Engineer: The target is the CRISPR-associated endoribonuclease Cas2 from Caminibacter mediatlanticus: MMKWLVCFDISDNKKRNKVVEYLEEFGVRVQKSVFEIELNLNNLNKLKKRLNKTIEKYDSIRFYPVNANQIDKIIILGVKIAPFELSGIKFL

The starting design is a 68-residue minibinder: SLVKKFLSKYDFGDDLYAMVAEFLMEVLQGGLGNVEELVEDLKDFFNSEQFKKFKKAVEEFLEFLKNQ

Predicted starting complex, target first:
């Protein structure tokens, strides 16, 4: 399973809500436009295809890979949500 | 396991090894459809060096399975 930080900039409210719905299957919204997700490569490809069908020409979605050895180096200021705390969501 | 033995001759990094091993387990189970097409669709998620290693390992595994 690969871990990703996913950041999005989507103008249309309905399309943004759809993107949020798709990302919630694999992870947690940690900031307004930021998800921490974990999924295998087959599901990553399926997710990519769904997102491509949803976004429009001025929208953007960025996937940043997160290596396991970098997770305890993540620095959080303010509200503390433990990075990649995904254990409770895989059954939704 | 067959996948672990097959990959023992490869030297990936830890993260790339985990991804490739998991993917080859899914290939072995079947149900991915066209594996070569799926590999190309995944190109955007790798840097060019990682993708070459990933693609090579998958191609060699598919060839290994043909000879079983």
């Amino acid at each position: 399973m690969m871990k990703w930080l996913v950041c999005f900039d989507i103008s249309d409210n309905k399309k943004r809500n759809k993107v949020v719905e798709y990302l919630e299957e694999f992870g947690v919204r940690v900031q307004k436009s930021v998800f921490e997700i974990e999924l295998n490569l087959n599901n990553l490809n399926k997710l990519k295809k769904r997102l491509n069908k949803t976004i429009e020409k001025y929208d953007s979605i960025r996937f940043y890979p997160v290596n396991a050895n970098q997770i305890d180096k993540i620095i959080i200021l303010g509200v503390k949500i433990a990075p990649f705390e995904l254990s409770g969501i895989k059954f939704l | 396991s067959l996948v672990k033995k097959f990959l023992s001759k490869y030297d990936f990094g830890d993260d790339l090894y985990a991804m490739v091993a998991e993917f080859l387990m899914e290939v072995l189970q079947g149900g991915l459809g066209n594996v070569e097409e799926l590999v190309e669709d995944l190109k955007d998620f790798f840097n060019s060096e990682q993708f070459k290693k990933f693609k090579k390992a998958v191609e060699e595994f598919l060839e290994f399975l043909k000879n079983q």

Where does it sit?

Analyst: On a site combining the target's strand residues M2, W4, F63 and P65, helix residues L41, N42, L44, N45, K48 and K49, and loop residues M1, N40 and N67. The binder meets it mainly with helices 2 and 3 and the loop after helix 3. All structures and binding effects here are computed predictions, not experimental findings.

Engineer: Each step starts from the best design so far, the parent sequence. Do D15N, E22Q and E26A undermine what it already does well?

Analyst: Yes, predicted binding weakens, and no reliable pose emerges. In helix 2, the binder's D15, E22 and E26 hydrogen-bond to the target's N67, M1 backbone and N40, respectively. Removing these acids may weaken that network, but their effects can't be separated.

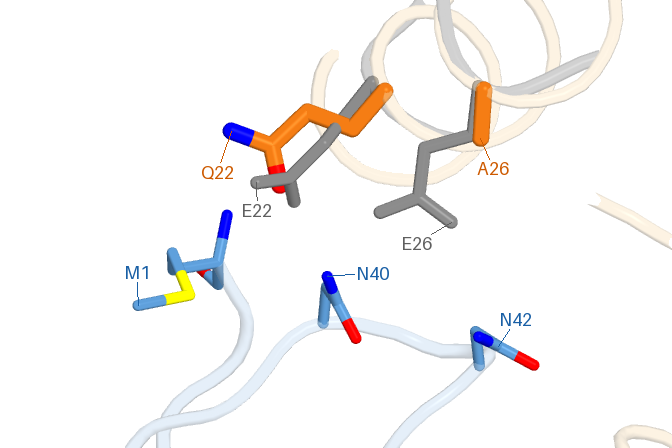
E22Q and E26A near target M1, N40 and N42, with old side chains gray, new ones orange and target residues blue. Dashes in these pictures mark polar contacts in a single prediction; the discussion ignores those that don't recur across predictions.

Engineer: Tell me what D15F with V27I does to affinity.

Analyst: Raises it greatly, by prediction, and both carry forward. Binder position 15 trades its hydrogen bond to N67 for packing against the target's W4 and P65, surfaces that suit an aromatic ring. The binder's E22 gains contact with M2 and L41, and its E26 hydrogen bond moves from N40 to the L41 backbone, while L42 loses N45 and F54 loses L41. Position 27 makes no lasting contact either way, so F15 is the likelier cause, though it isn't isolated.

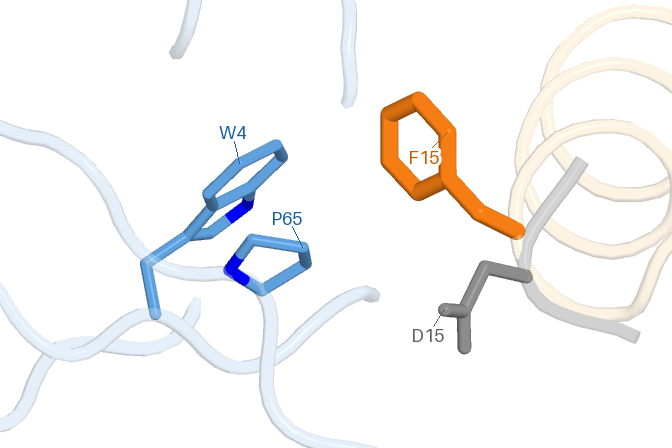
D15F beside target W4 and P65.

Engineer: Would F45R help or hurt the interaction?

Analyst: Hurt badly, in the model. The binder's F45, in the loop after helix 3, nestles among the target's W4, L44, K48 and F63. Arginine yields no dependable pose, plausibly because it brings positive charge into a greasy pocket beside a lysine.

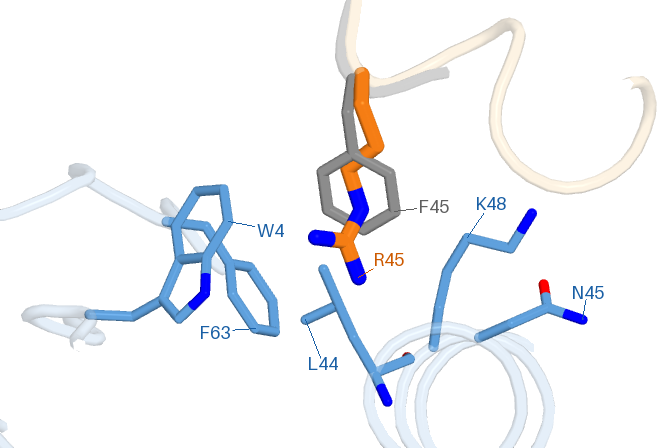
F45R with target W4, L44, N45, K48 and F63.

Engineer: Classify the effect of E26A alone on binding: increased, decreased or unchanged.

Analyst: Decreased, as computed. The binder's E26 lies against the target's N40 and L41 and hydrogen-bonds to the backbone of L41 and N42. A carboxylate suits the exposed amides at the start of a helix; alanine keeps none of these contacts.

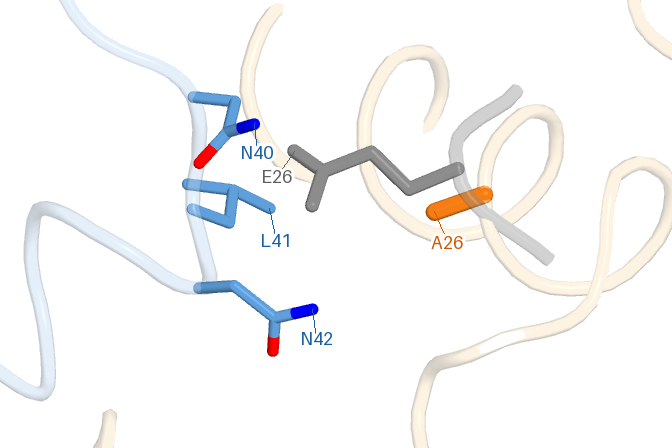
E26A near target N40, L41 and N42.

Engineer: Do F15Y and L32A undermine the parent sequence?

Analyst: No, predicted binding keeps pace, and the parent sequence stays. Tyrosine covers the target's W4 and P65 as phenylalanine does. Alanine at binder loop position 32 gives up leucine's contact with N42, and the binder's F45 loses F63. Either these changes matter little or they offset each other.

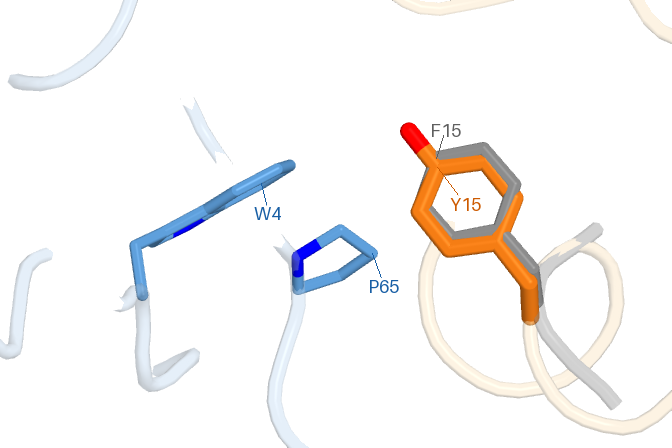
F15Y beside target W4 and P65.

Engineer: What do E26N, L38Q and L42I do to affinity?

Analyst: Lower it sharply, by prediction, leaving no trustworthy pose. Asparagine is shorter than E26 and uncharged, so may miss the target's backbone. In helix 3, the binder's L38 rests on N45 and its L42 on the target's L41; one turns polar and the other changes shape. Any of these could contribute.

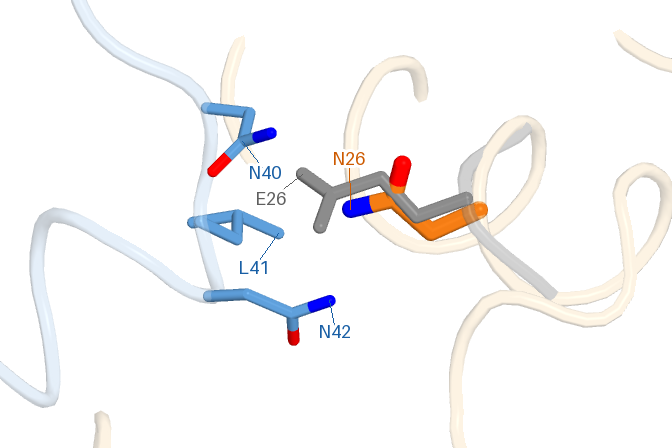
E26N near target N40, L41 and N42.

Engineer: Would E22L with F45S help or hurt?

Analyst: A large loss is predicted, and the pose is uncertain. The binder's E22 lies along the target's M1, M2 and L41 and hydrogen-bonds to the M1 backbone, a bond leucine's side chain cannot make. Serine would leave F45's pocket largely empty. Both are plausible causes.

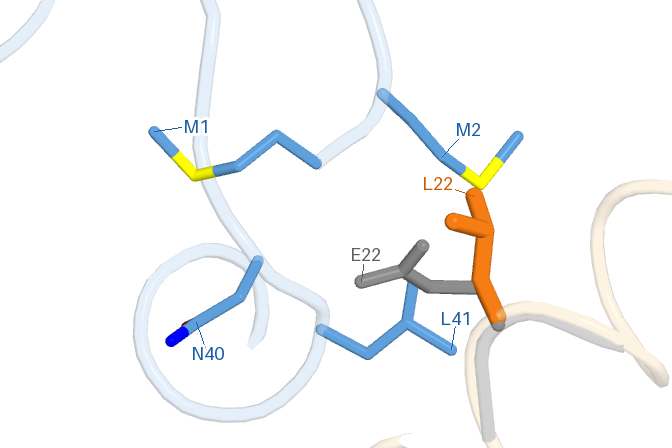
E22L near target M1, M2, N40 and L41.

Engineer: How would you classify L32I, L42F and S48E together?

Analyst: Computed binding is decreased. The binder's F42 keeps the target's L41 and adds N45, but I32 lets go of N42, E26 stops packing against L41, and F45 loses W4 and F63. Position 48, in binder helix 4, has no stable contact before or after. The bulkier F42 may displace its neighbors, though that is an inference.

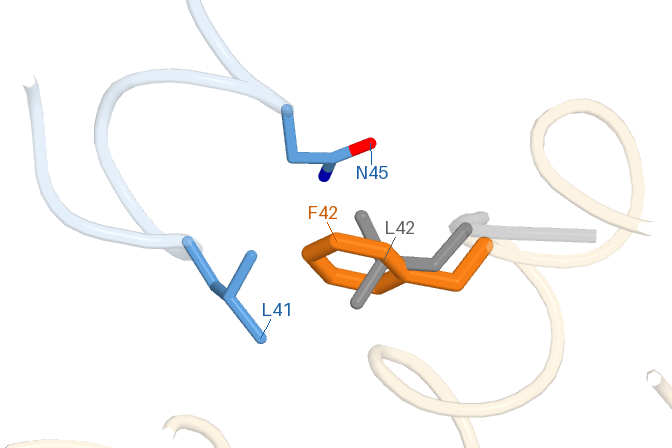
L42F beside target L41 and N45.

Engineer: Does G13S undermine the interaction?

Analyst: No, it keeps pace in the predictions and isn't adopted. Neither glycine nor serine at this binder loop position engages the target consistently, which fits the lack of effect.

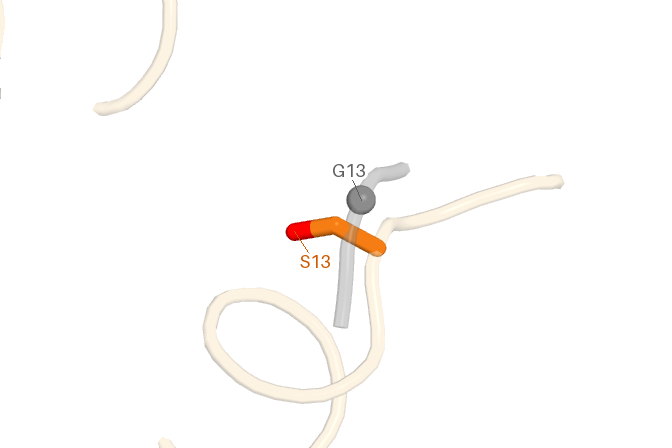
G13S, with no target residue close enough to draw.

Engineer: Tell me what M19Y and D44W do to affinity.

Analyst: They lower predicted affinity steeply, and no convincing pose remains. The binder's M19, in helix 2, fits against the target's M2, W4 and L41, where a rigid ring may be harder to accommodate. Its loop residue D44 forms a salt bridge with K48, which tryptophan cannot. The blame could fall on either.

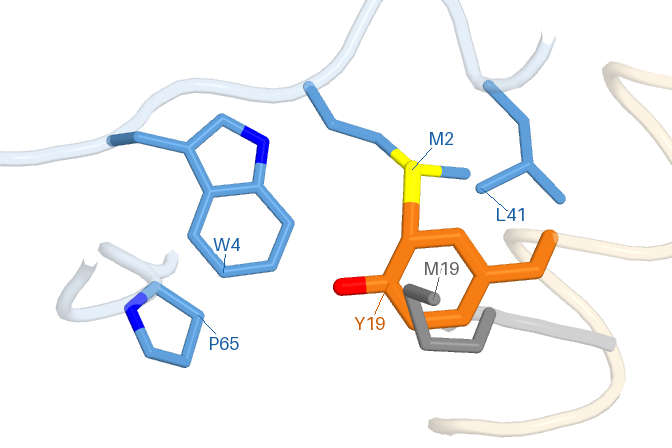
M19Y among target M2, W4, L41 and P65.

Engineer: Would L32Y help or hurt?

Analyst: Hurt, according to the model. The binder's leucine rests against the target's N42, whereas tyrosine only grazes L41 and N42, and the binder's E26 loses its packing on L41. The large ring may disturb that nearby anchor.

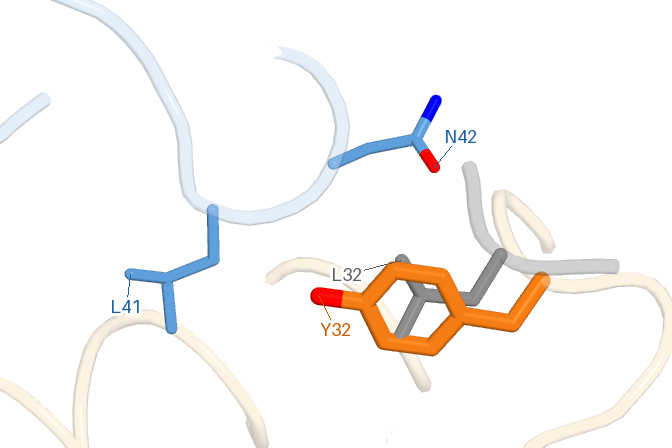
L32Y near target L41 and N42.

Engineer: Classify L32I on its own.

Analyst: Predicted binding is increased, and this becomes the parent sequence. Isoleucine has no sustained target contact, but the binder's L38 now reaches N42 in place of L32. The benefit may be indirect, through the loop's shape. It also suggests that the earlier loss with L42F and S48E involves those companions.

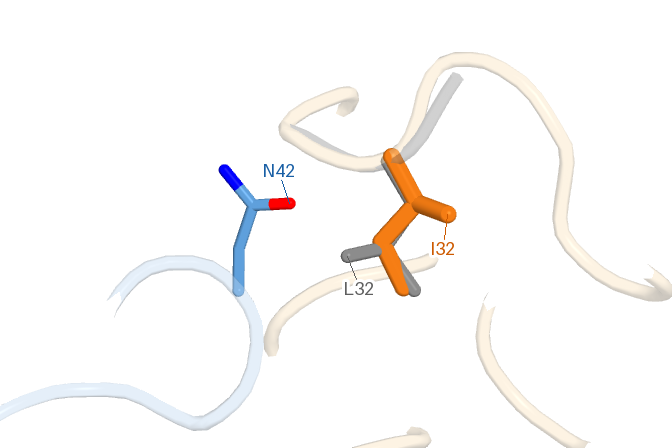
L32I near target N42.

Engineer: Do A18V, E22R and L38R undermine that design?

Analyst: Yes, severely in the predictions, with no settled pose. The binder's A18, in helix 2, only brushes the target's M2. E22R reverses the charge at the M1 backbone hydrogen bond, and L38R puts a long, charged chain where leucine meets N42 and N45. The arginines are plausible culprits, but neither is isolated.

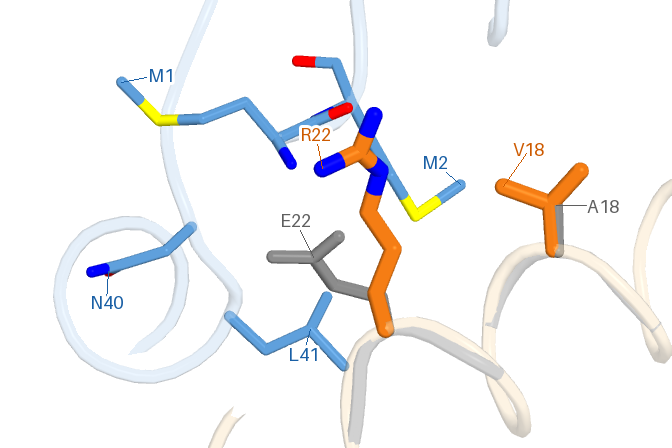
E22R and A18V near target M1, M2, N40 and L41.

Engineer: What happens to affinity with A18Y, F23A and D41T?

Analyst: Predicted affinity falls a long way, and the pose is unreliable. Tyrosine adds bulk near the target's M2, while alanine removes the helix 2 ring that covers L41. The binder's D41, in helix 3, hydrogen-bonds to N45 and forms a salt bridge with K49, which uncharged threonine can't maintain. Their shares are unresolved.

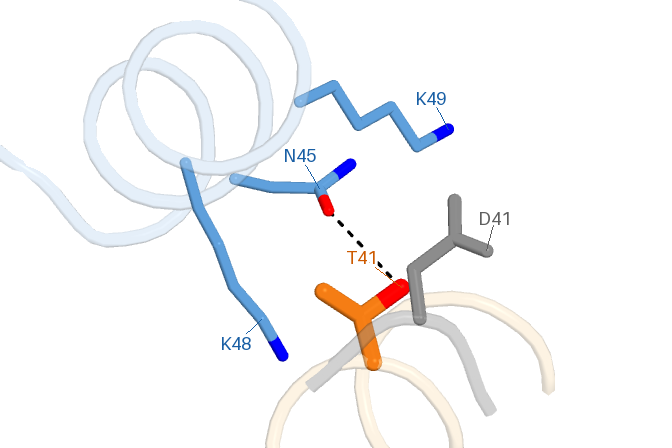
D41T near target N45, K48 and K49.

Engineer: Would D14Q with L38T help or hurt?

Analyst: Hurt greatly, as modelled, with no credible pose. The binder's D14, in helix 2, merely skims the target's N67, while L38 sits against N42 and N45. Shorter, β-branched threonine may lose that reach and suit the helix less, although D14Q could contribute too.

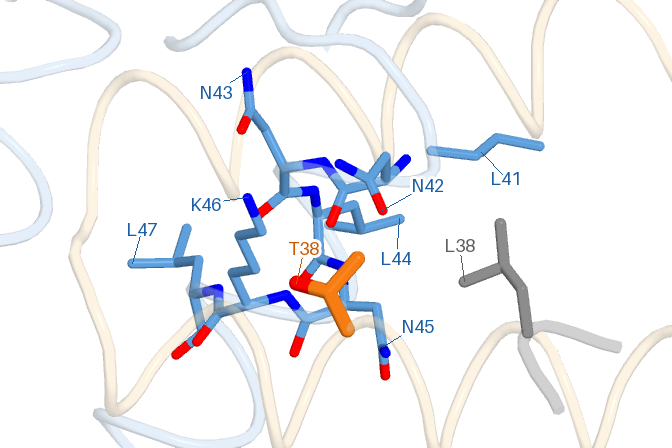
L38T beside target residues L41 through L47.

Engineer: Classify the effect of D41P.

Analyst: Strongly decreased predicted binding, without a well-defined pose. Besides engaging the target's N45 and K49, the binder's D41 makes a backbone hydrogen bond with K48. Proline removes the carboxylate and probably distorts helix 3, so both chemistry and shape may suffer.

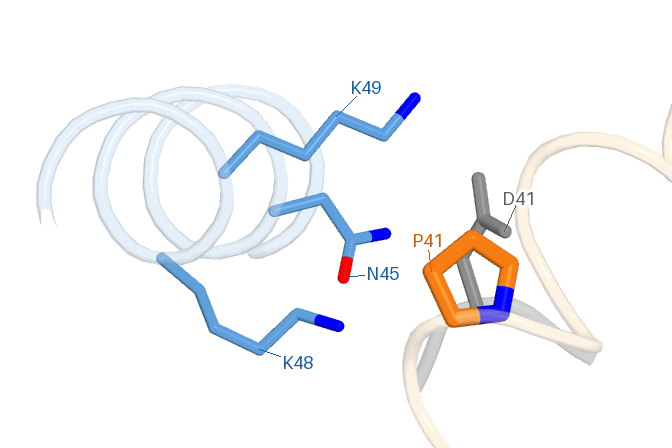
D41P near target N45, K48 and K49.

Engineer: Do F23W and F45W undermine the parent sequence?

Analyst: Yes, predicted binding drops heavily, and placement becomes uncertain. In this parent sequence the binder's F23 contacts the target's L41, and F45 contacts L44 and K48. Both stay aromatic, so tryptophan may simply be too large at one or both positions.

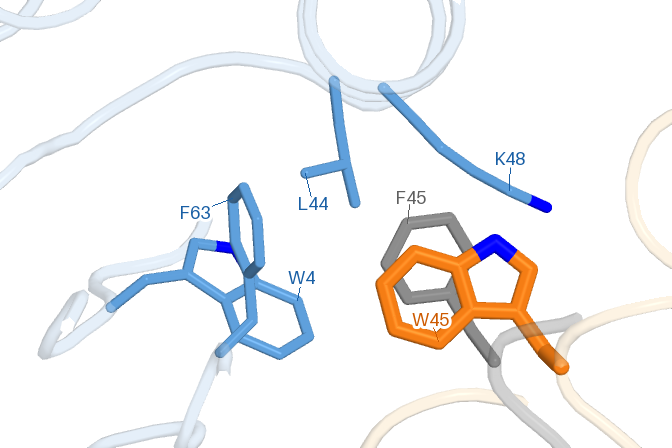
F45W among target W4, L44, K48 and F63.

Engineer: Tell me what F15Y, G31I and N34D do to affinity.

Analyst: They raise it, by prediction, and all carry forward. The binder's Y15 retains the target's W4 and P65. In the loop, G31 grazes N42 and I31 grazes both N40 and N42, while position 34 has no regular contact before or after. These small differences don't clearly explain the gain, and no single replacement can be credited.

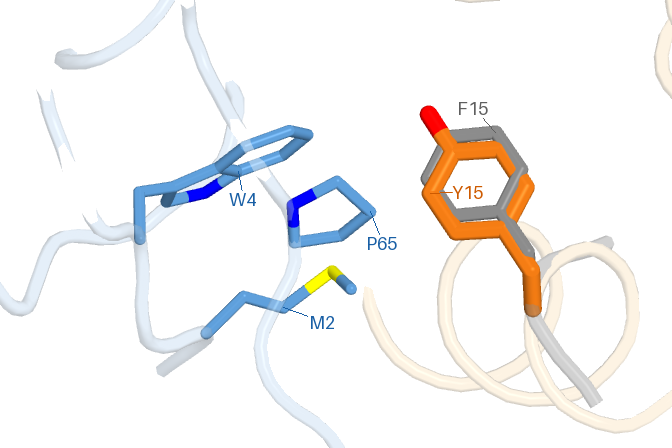
F15Y beside target M2, W4 and P65.

Engineer: Which design comes out best overall?

Analyst: That one, which differs from the start by D15Y, V27I, G31I, L32I and N34D. Its predicted binding is far better than the starting design's, and its interface is modelled with confidence. Its sequence is: SLVKKFLSKYDFGDYLYAMVAEFLMEILQGIIGDVEELVEDLKDFFNSEQFKKFKKAVEEFLEFLKNQ

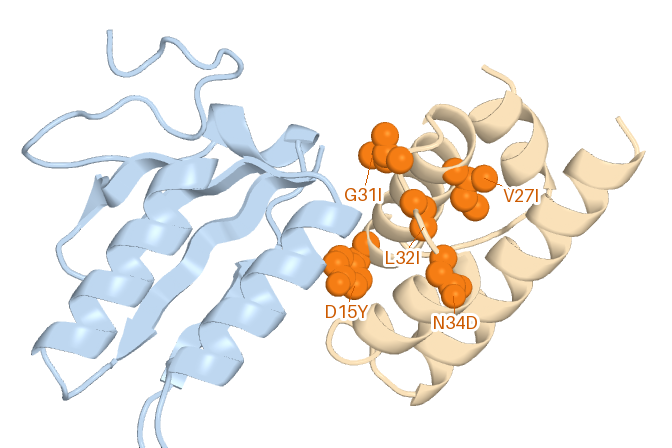
The final complex, with the target pale blue, the binder pale orange and side chains that differ from the start as orange spheres.

Engineer: What does this target want from a binder?

Analyst: The predictions favor a hydrophobic center bordered by acids. That means phenylalanine or tyrosine at binder position 15 over the target's W4 and P65, and phenylalanine at 45 among W4, L44, K48 and F63. The binder's M19, F23 and L42 gather around the target's L41, and L38 lies against N42 and N45. Glutamates at binder positions 22 and 26 meet the target's backbone, while aspartates at 41 and 44 pair with K49 and K48. Isoleucine is favored at 32, apparently indirectly.

Single replacements argue against arginine at 45, alanine at 26, proline at 41 and tyrosine at 32. Less certainly, because they come in combinations, the predictions also disfavor removing the other interface acids, enlarging or shrinking the central hydrophobic side chains, and making position 38 polar or charged.